The binder covers a surface of the iron donor protein CyaY that is built mostly from strands, together with the loops that connect them. This face mixes nonpolar side chains, including a tryptophan, with polar and charged groups. The binder is a 90-residue minibinder that meets it with two helices.

Target sequence: MTQNSFAVTVENTLNTLMEQVEEVAPEVEGDLVDSVLTLLLPDDSQIIINRQEAVRQIWLACSDGPARFDQVGEAWLDSQSHESLHAAVARLLGKRLGRSIVLG

Starting binder sequence: NEEGGEGSKERLRERLEEKADKILDKFEKPIDKPADEVNEVAFDLADYLSPEERDKLFRIMRKMLKILGKIFREVEERLYELVDEIVESQ

Structure prediction before any mutation:
């Protein structure tokens, strides 16, 4: 029952996200180590997504600015805009790749 | 039925692994706190930076977070090596 710590839950979430990105945008290089997911785009820009343990959030960092996500059921929603993590990543990738990206 | 020494070693391994896990829990919390602090500082600073400056900041943040993760993995690896050595010495 004590199955998934917050760290494991986030690791699983980020691993699934990375796999989905690799499927739809193979030009993006993904690296996931210790709950830090780095998406490296062809223009050398990065999107960094990682765990914030104290407040139990996923935090997204890129040149466009920071975003913070709360777990709501099975979803992860931006604490301010309520945009999902997957929608946010798809939007950021689409903007930088110049094409429509759909995740999850 | 083949218990002999192997059964005793297995019970010892189980107890030692339980203790190692408790030690790792104590290290995980200390490692999580500095990681959270690095994130917090970087995100606080990001509000005052241009996109180019934020890119540089977050690259540094990423490097720091990876160093912290390596420290934890090294402690974990060394603890389980010690368990193996103790069990094998019995």
């Amino acid at each position: 029952m004590t199955q998934n710590s917050f760290a494991v839950t986030v690791e699983n979430t980020l691993n699934t996200l990375m796999e989905q990105v690799e499927e739809v945008a193979p030009e993006v290089e993904g690296d996931l180590v210790d709950s830090v997911l780095t998406l490296l785009l062809p223009d050398d820009s990065q999107i960094i997504i990682n765990r914030q343990e104290a407040v139990r959030q996923i935090w997204l960092a890129c040149s466009d600015g920071p975003a913070r996500f709360d777990q709501v059921g099975e979803a992860w929603l931006d604490s301010q805009s309520h945009e999902s993590l997957h929608a946010a990543v798809a939007r950021l990738l689409g903007k930088r790749l110049g094409r429509s990206i759909v995740l999850g | 039925n083949e218990e002999g020494g192997e059964g005793s070693k297995e019970r010892l391994r189980e107890r030692l692994e339980e203790k190692a896990d408790k030690i790792l829990d104590k290290f995980e919390k200390p490692i999580d706190k500095p990681a959270d602090e690095v994130n917090e500082v970087a995100f606080d600073l990001a509000d005052y930076l241009s996109p180019e400056e934020r890119d540089k900041l977050f690259r540094i943040m990423r490097k720091m977070l990876k160093i912290l993760g390596k420290i934890f993995r090294e402690v974990e690896e060394r603890l389980y090596e010690l368990v193996d050595e103790i069990v094998e010495s019995q």

None of these binders has been made or assayed, so every structure and every effect on binding is a prediction.

In the starting model, binder helix 1 places D32 and D36 against the target's R51 to A54 stretch, and N39, E40 and F43 around the target's W59. Binder helix 2 runs from the target's S63 loop, past its I48 and V36, to its acidic D31 and D34. Each variant is built from the best design so far, called the incumbent, and is compared with it.

## Variant 1: position 54

Swapping R to A at position 54 is predicted to diminish binding. This helix 2 arginine hydrogen-bonds to the backbone of the target's S63 and rests against both S63 and G65. Alanine keeps no lasting contact, and the binder's P51 also loses touch with S63. A side chain this short probably cannot hold that end of the helix against the loop. The starting design remains the incumbent.

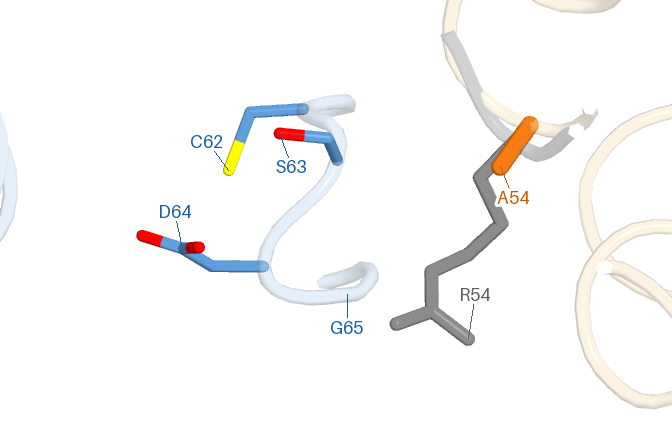
R to A at binder position 54 is shown beside target C62, S63, D64 and G65, with the old side chain gray, the new one orange and the target's residues blue. Throughout, dashed lines are the polar contacts of just the one model drawn; a bond that most other predictions lack is treated as absent in the text.

## Variant 2: position 14

With E to R at position 14, predicted binding is essentially unchanged. Neither side chain engages the target from this part of helix 1, which likely explains why reversing the charge matters so little. The binder's N39 gains a hydrogen bond to the backbone of target R51, without evident benefit, and the swap is dropped.

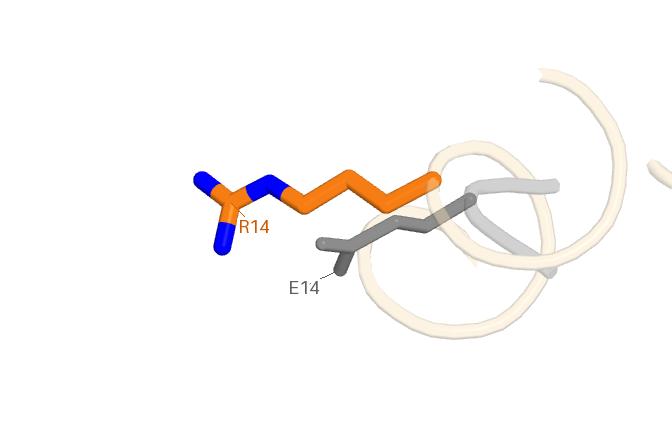
E to R at binder position 14 has no target residue near enough to draw.

## Variant 3: position 25

The predicted effect of D to N at position 25 is neutral. Asparagine keeps roughly the shape of aspartate while removing its charge, but on this stretch of helix 1 neither has a steady partner on the target. The binder keeps D25.

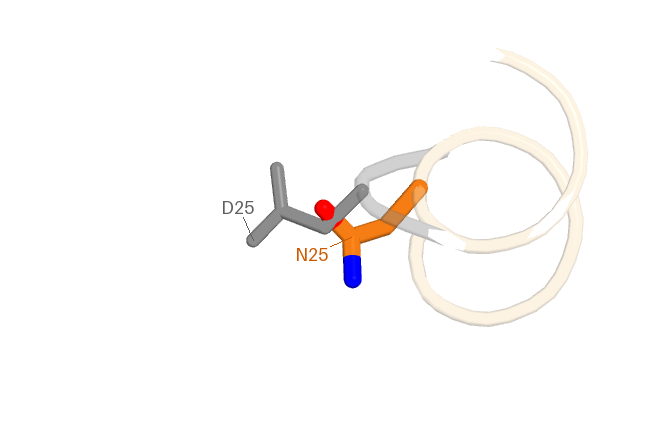
D to N at binder position 25 appears with no target residue in drawing range.

## Variant 4: position 43

Changing F to D at position 43 is predicted to diminish binding severely. From helix 1, the phenylalanine ring lies against the target's W59, L60, A61, P66 and R68. With aspartate, the binder cannot be placed reliably, so there are no new contacts to interpret. A small, charged group is presumably a poor substitute on this largely nonpolar patch, since it covers less surface and is costly to strip of water. The incumbent stands.

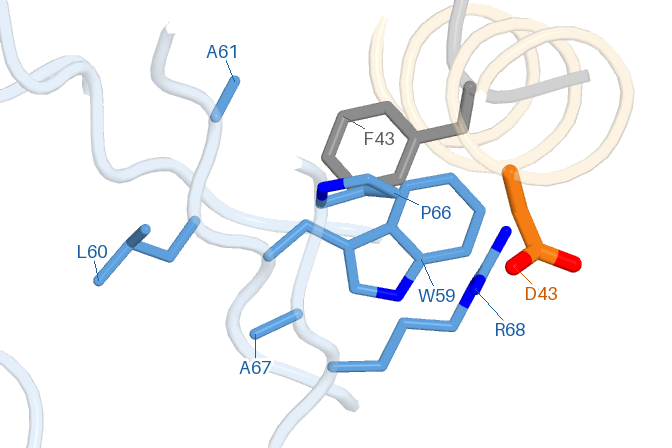
F to D at binder position 43 is shown among target W59, L60, A61, P66 and R68, with the variant laid onto the earlier design's pose.

## Variant 5: position 35

The modelled interface improves with A to K at position 35. The alanine, on helix 1, has no persistent contact with the target, while the lysine comes close to the target's R51. Two positive charges would ordinarily repel, so the contacts do not explain the gain. This variant becomes the incumbent, and K35 is carried forward.

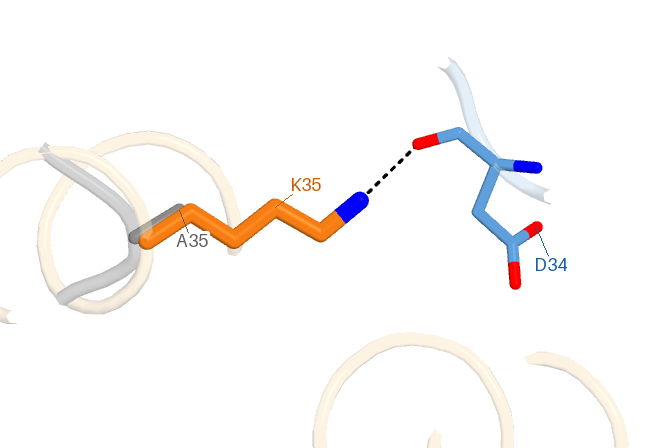
A to K at binder position 35 is drawn with target D34.

## Variant 6: position 18

Swapping E to K at position 18 leaves predicted binding about where it was. The charge flips from negative to positive at a helix 1 site where neither residue makes regular contact with CyaY. The swap is not adopted.

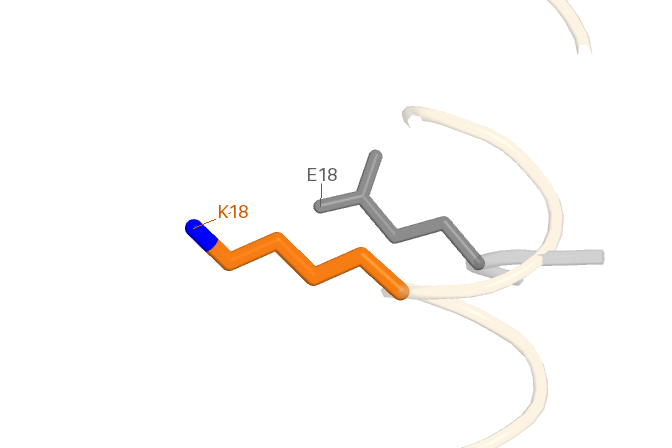
E to K at binder position 18 is shown without target residues, none being close enough.

## Variant 7: position 66

A binder with K to L at position 66 is predicted to bind more tightly. The lysine on helix 2 forms a salt bridge with the target's D31, whereas leucine settles against the target's V33 and V36. An exposed salt bridge is often worth little, because water already satisfies both charges. Covering the valines with a nonpolar side chain plausibly returns more than the lost pairing costs. L66 joins K35 in the new incumbent.

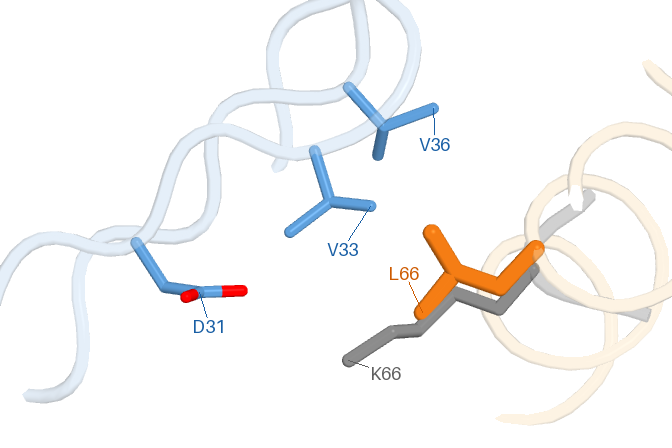
K to L at binder position 66 is shown with target D31, V33 and V36.

## Variant 8: position 47

With D to E at position 47, the modelled interface is no better or worse. The helix 1 aspartate only grazes the target's P66, and glutamate, longer but equally charged, holds no contact. That light touch apparently contributes little. The incumbent retains D47.

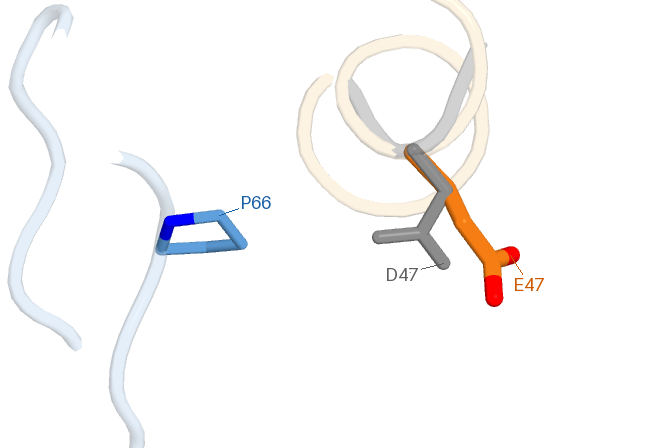
D to E at binder position 47 appears beside target P66.

## Variant 9: position 18

E to K at position 18 returns, now in a binder carrying L66, and its predicted effect is again neutral. As before, neither side chain engages the target. The incumbent is unchanged.

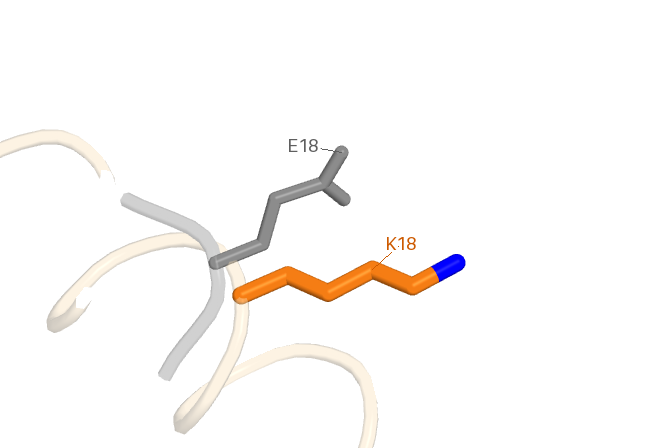
E to K at binder position 18 is pictured with no target residue close enough to include.

## Variant 10: position 25

Repeating D to N at position 25, this time alongside the binder's K35 and L66, makes no appreciable difference to predicted binding. The site still lacks a partner on CyaY, whether it carries an acid or an amide, and the swap is set aside.

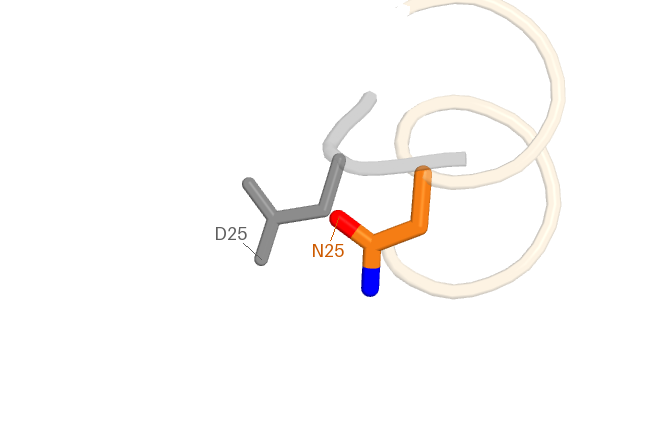
D to N at binder position 25 lies too far from target residues for any to be drawn.

## Variant 11: position 43

The modelled interface deteriorates sharply with F to V at position 43. Valine still touches the target's W59 but no longer reaches its L60, A61, P66 or R68. The losses spread along helix 1: binder D36 gives up its backbone hydrogen bond to target Q52 and its contact with target A54, and binder N39 loses its bond to the backbone of target R51.

Read beside the aspartate variant, this suggests that nonpolar character alone is insufficient and that the site needs the reach and flat face of the phenyl ring. F43 stays.

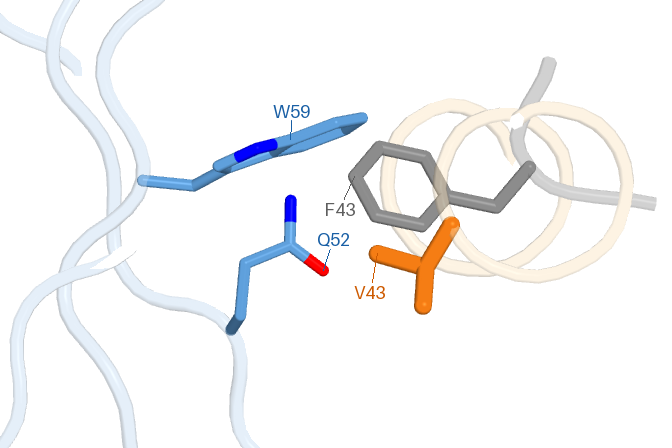
F to V at binder position 43 is shown with target Q52 and W59, the old binder laid onto the new pose.

## Variant 12: positions 39, 58 and 66

This variant combines N to Y at position 39, F to M at position 58 and L to I at position 66, and it is predicted to bind far more weakly. Binder Y39 preserves the hydrogen bond to target N50 and the contact with W59, but loses the bond to the R51 backbone. It also spreads onto the target's L60, A61 and P66, the patch used by binder F43. On helix 2, M58 touches target I48 and C62 where phenylalanine touched A61 and C62, and I66 still meets target V33 and V36.

The whole binder shifts, and its D36 loses the backbone hydrogen bond to target Q52. Its D32 and K35 also move away from like charges on the target, E53 and R51. Crowding around F43 is one possible cause of the decline, but no single swap can be blamed. All three are discarded.

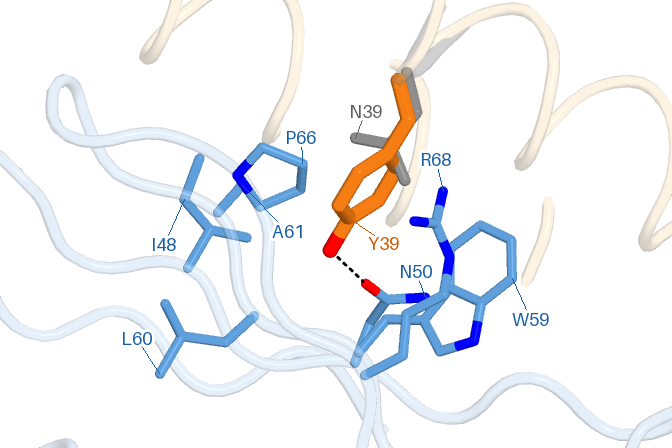
N to Y at binder position 39 is shown among target N50, W59, L60, A61 and P66, with the old binder laid onto the new pose.

## Variant 13: positions 36, 43 and 54

Together, D to Y at position 36, F to Y at position 43 and R to H at position 54 have a strongly negative predicted effect. In the incumbent, these positions hold the target's Q52 to A54 stretch, its W59 patch and its S63 loop, respectively. The variant has no trustworthy placement, so its contacts are unknown. Disturbing all these regions at once may leave too little to orient the binder, though the share of each swap cannot be separated. None is kept.

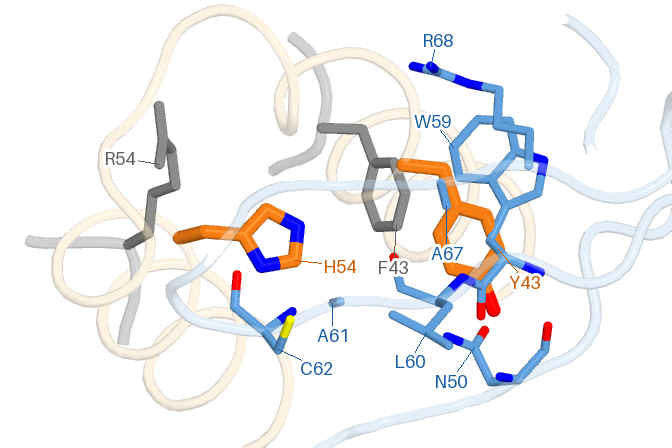
F to Y at binder position 43 and R to H at position 54 are shown with target N50, W59, L60, A61, C62 and R68, the variant laid onto the earlier design's pose.

## Variant 14: position 36

Predicted binding holds level with D to L at position 36. Leucine keeps the backbone hydrogen bond to target Q52 but cannot reproduce aspartate's bonds to the backbone of target E53 and A54. It leans on the target's Q52, A54, V55 and W59.

Nearby, binder K35 and N39 gain hydrogen bonds to target Q52. In exchange, binder D32 loses its salt bridge with target R51, N39 its bond to that residue's backbone, and F43 its contact with target L60. The gains and losses seem to cancel, and the incumbent keeps D36.

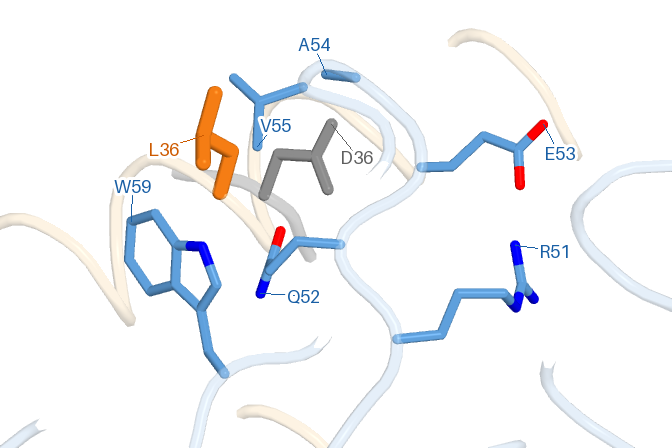
D to L at binder position 36 is drawn with target R51, Q52, E53, A54, V55 and W59.

## Variant 15: position 59

Swapping R to K at position 59 is predicted neither to boost nor to diminish binding. From helix 2, both residues donate a hydrogen bond to the backbone of target D44 and lie against target Q46. Either long, positive side chain appears able to do the job. The binder's R59 remains.

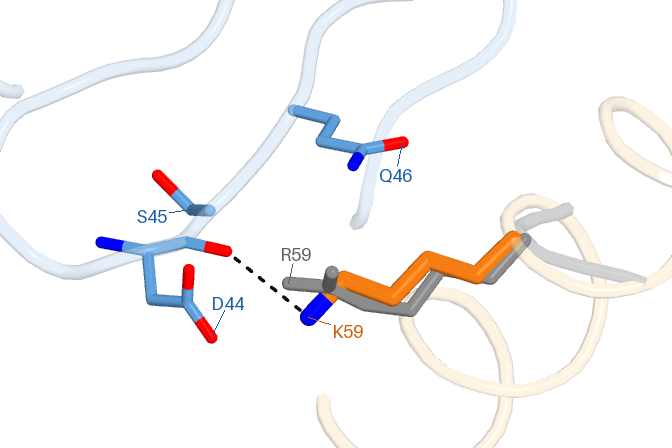
R to K at binder position 59 appears with target D44, S45 and Q46.

## Variant 16: position 55

A binder with D to E at position 55 is expected to bind about as well as the incumbent. The helix 2 aspartate just brushes target Q46 and S63, while the longer glutamate rests on target S45 and hydrogen-bonds to the Q46 backbone. Binder M61 also picks up a contact with target I48. The cost of immobilizing and partly dehydrating a flexible, charged side chain may offset these additions. The swap is not carried forward.

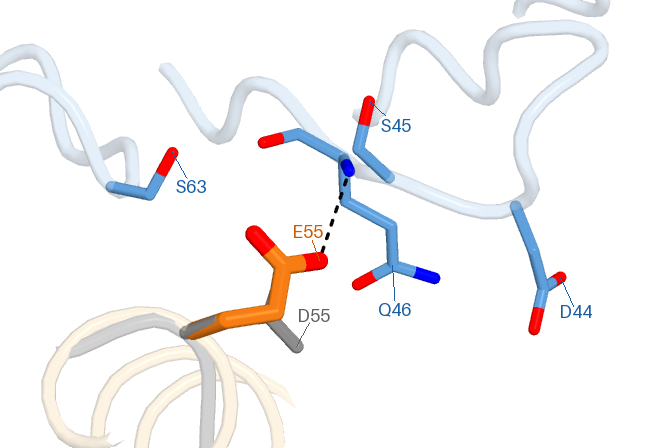
D to E at binder position 55 is shown near target D44, S45, Q46 and S63.

## Variant 17: positions 18, 34 and 54

The combination of E to K at position 18, P to R at position 34 and R to K at position 54 is predicted to boost binding. Binder positions 18 and 34 have no stable target contact before or after. K54 stays against target S63, though without arginine's backbone hydrogen bond or its contact with G65. Binder D36 also loses touch with target A54, and binder N39 loses its bond to the backbone of target R51.

These contacts do not account for the improvement. The swap at position 18 is neutral alone, which points tentatively to the other two. Removing a proline could steady helix 1, since proline lacks the backbone hydrogen that helical bonding uses, but no variant isolates that change. All three swaps enter the new incumbent.

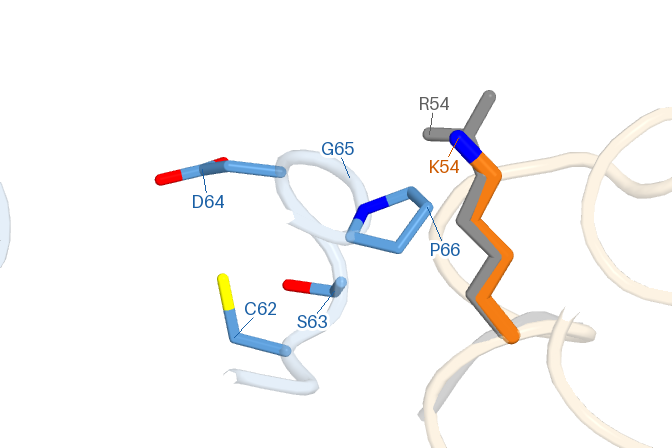
R to K at binder position 54 is shown beside target C62, S63, D64, G65 and P66.

## Variant 18: positions 40, 43 and 66

With E to K at position 40, F to Y at position 43 and L to I at position 66, the modelled interface deteriorates greatly. Binder E40 hydrogen-bonds to target Q52 and lies against W59, whereas lysine only skims the tryptophan. Binder I66 makes glancing contact with target V33 and D34, in place of leucine's fit against V33 and V36. Binder Y43 stays on the W59 patch, adding contact with target L60 and hydrogen bonds to the L60 and A61 backbone, but leaves target R68. Binder D36 regains its contact with target A54.

Looser contact at positions 40 and 66 could be responsible, as could the cost of burying a hydroxyl at position 43. The causes cannot be told apart, and the incumbent is retained.

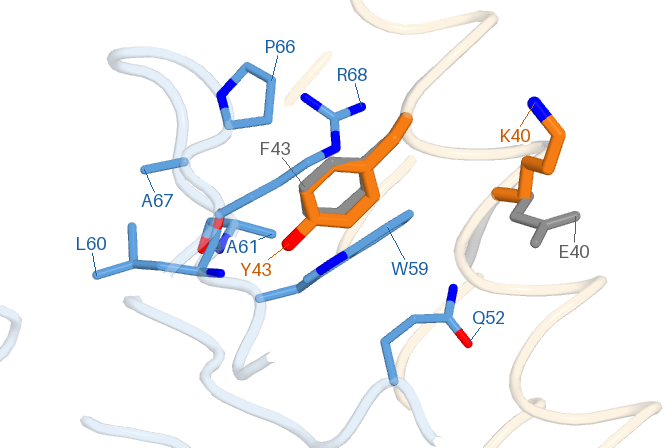
F to Y at binder position 43 and E to K at position 40 are drawn with target Q52, W59, L60, A61, P66 and R68.

## Variant 19: position 28

Changing E to Q at position 28 has no clear effect on predicted binding. Neither the acid nor its neutral amide keeps a contact with the target from this helix 1 site, so there is probably little to gain or lose. The binder keeps E28.

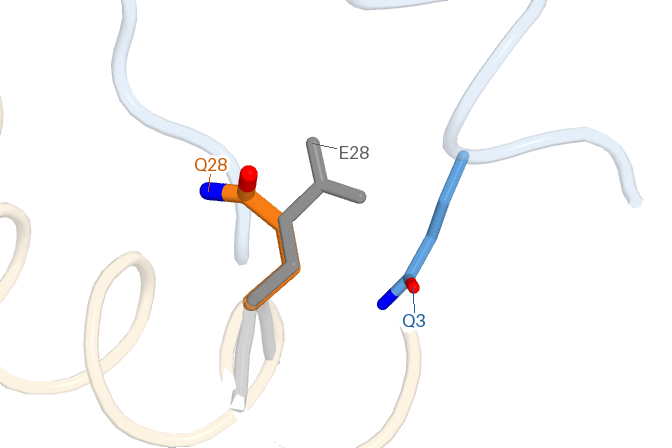
E to Q at binder position 28 is shown with target Q3.

## The final design and what CyaY asks of a binder

The best design overall is variant 17. It carries E to K at position 18, P to R at position 34, A to K at position 35, R to K at position 54 and K to L at position 66. Its interface is modelled with confidence, and it is predicted to bind much more tightly than the starting design.

Final binder sequence: NEEGGEGSKERLRERLEKKADKILDKFEKPIDKRKDEVNEVAFDLADYLSPEEKDKLFRIMRKMLLILGKIFREVEERLYELVDEIVESQ

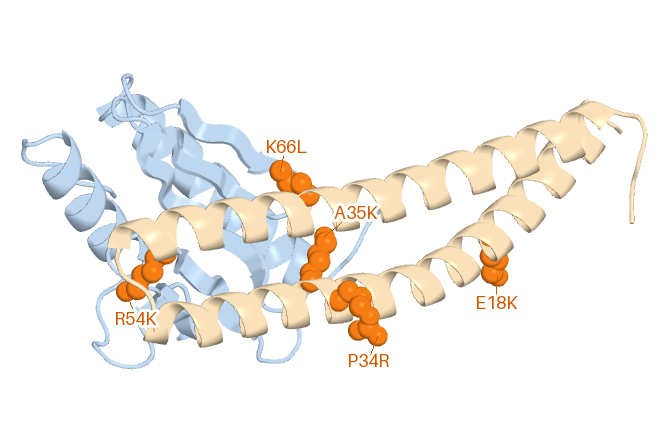
The whole final complex is shown with the target pale blue, the binder pale orange and the side chains that differ from the start as orange spheres.

Above all, the predictions favor phenylalanine at binder position 43, lying across the target's W59, A61, P66 and R68. They also favor leucine at position 66, covering the target's V33 and V36, over a lysine paired with its D31. At position 54, they suggest a long side chain such as arginine or lysine that reaches target S63.

Polar residues surround these sites. Binder D32, D36, N39 and E40 engage the target from N50 to A54, although position 36 accepts leucine about equally well. Along helix 2, F58 and L65 supply nonpolar contact, R62 bonds to target T38 and R73 pairs with target D34, but none of these is tested alone. Position 59 takes arginine or lysine. The models also prefer K35 and the set of K18, R34 and K54, for reasons the contacts leave open.

The predictions argue against a small or charged replacement at position 43, as valine and aspartate show, and against alanine at position 54. Tyrosine at 36, 39 or 43, lysine at 40, histidine at 54, methionine at 58 and isoleucine at 66 deserve caution, since each appears only in combinations predicted to bind far more weakly. Changing charge alone at positions 14, 18, 25 or 28, outside the interface, offers no predicted advantage.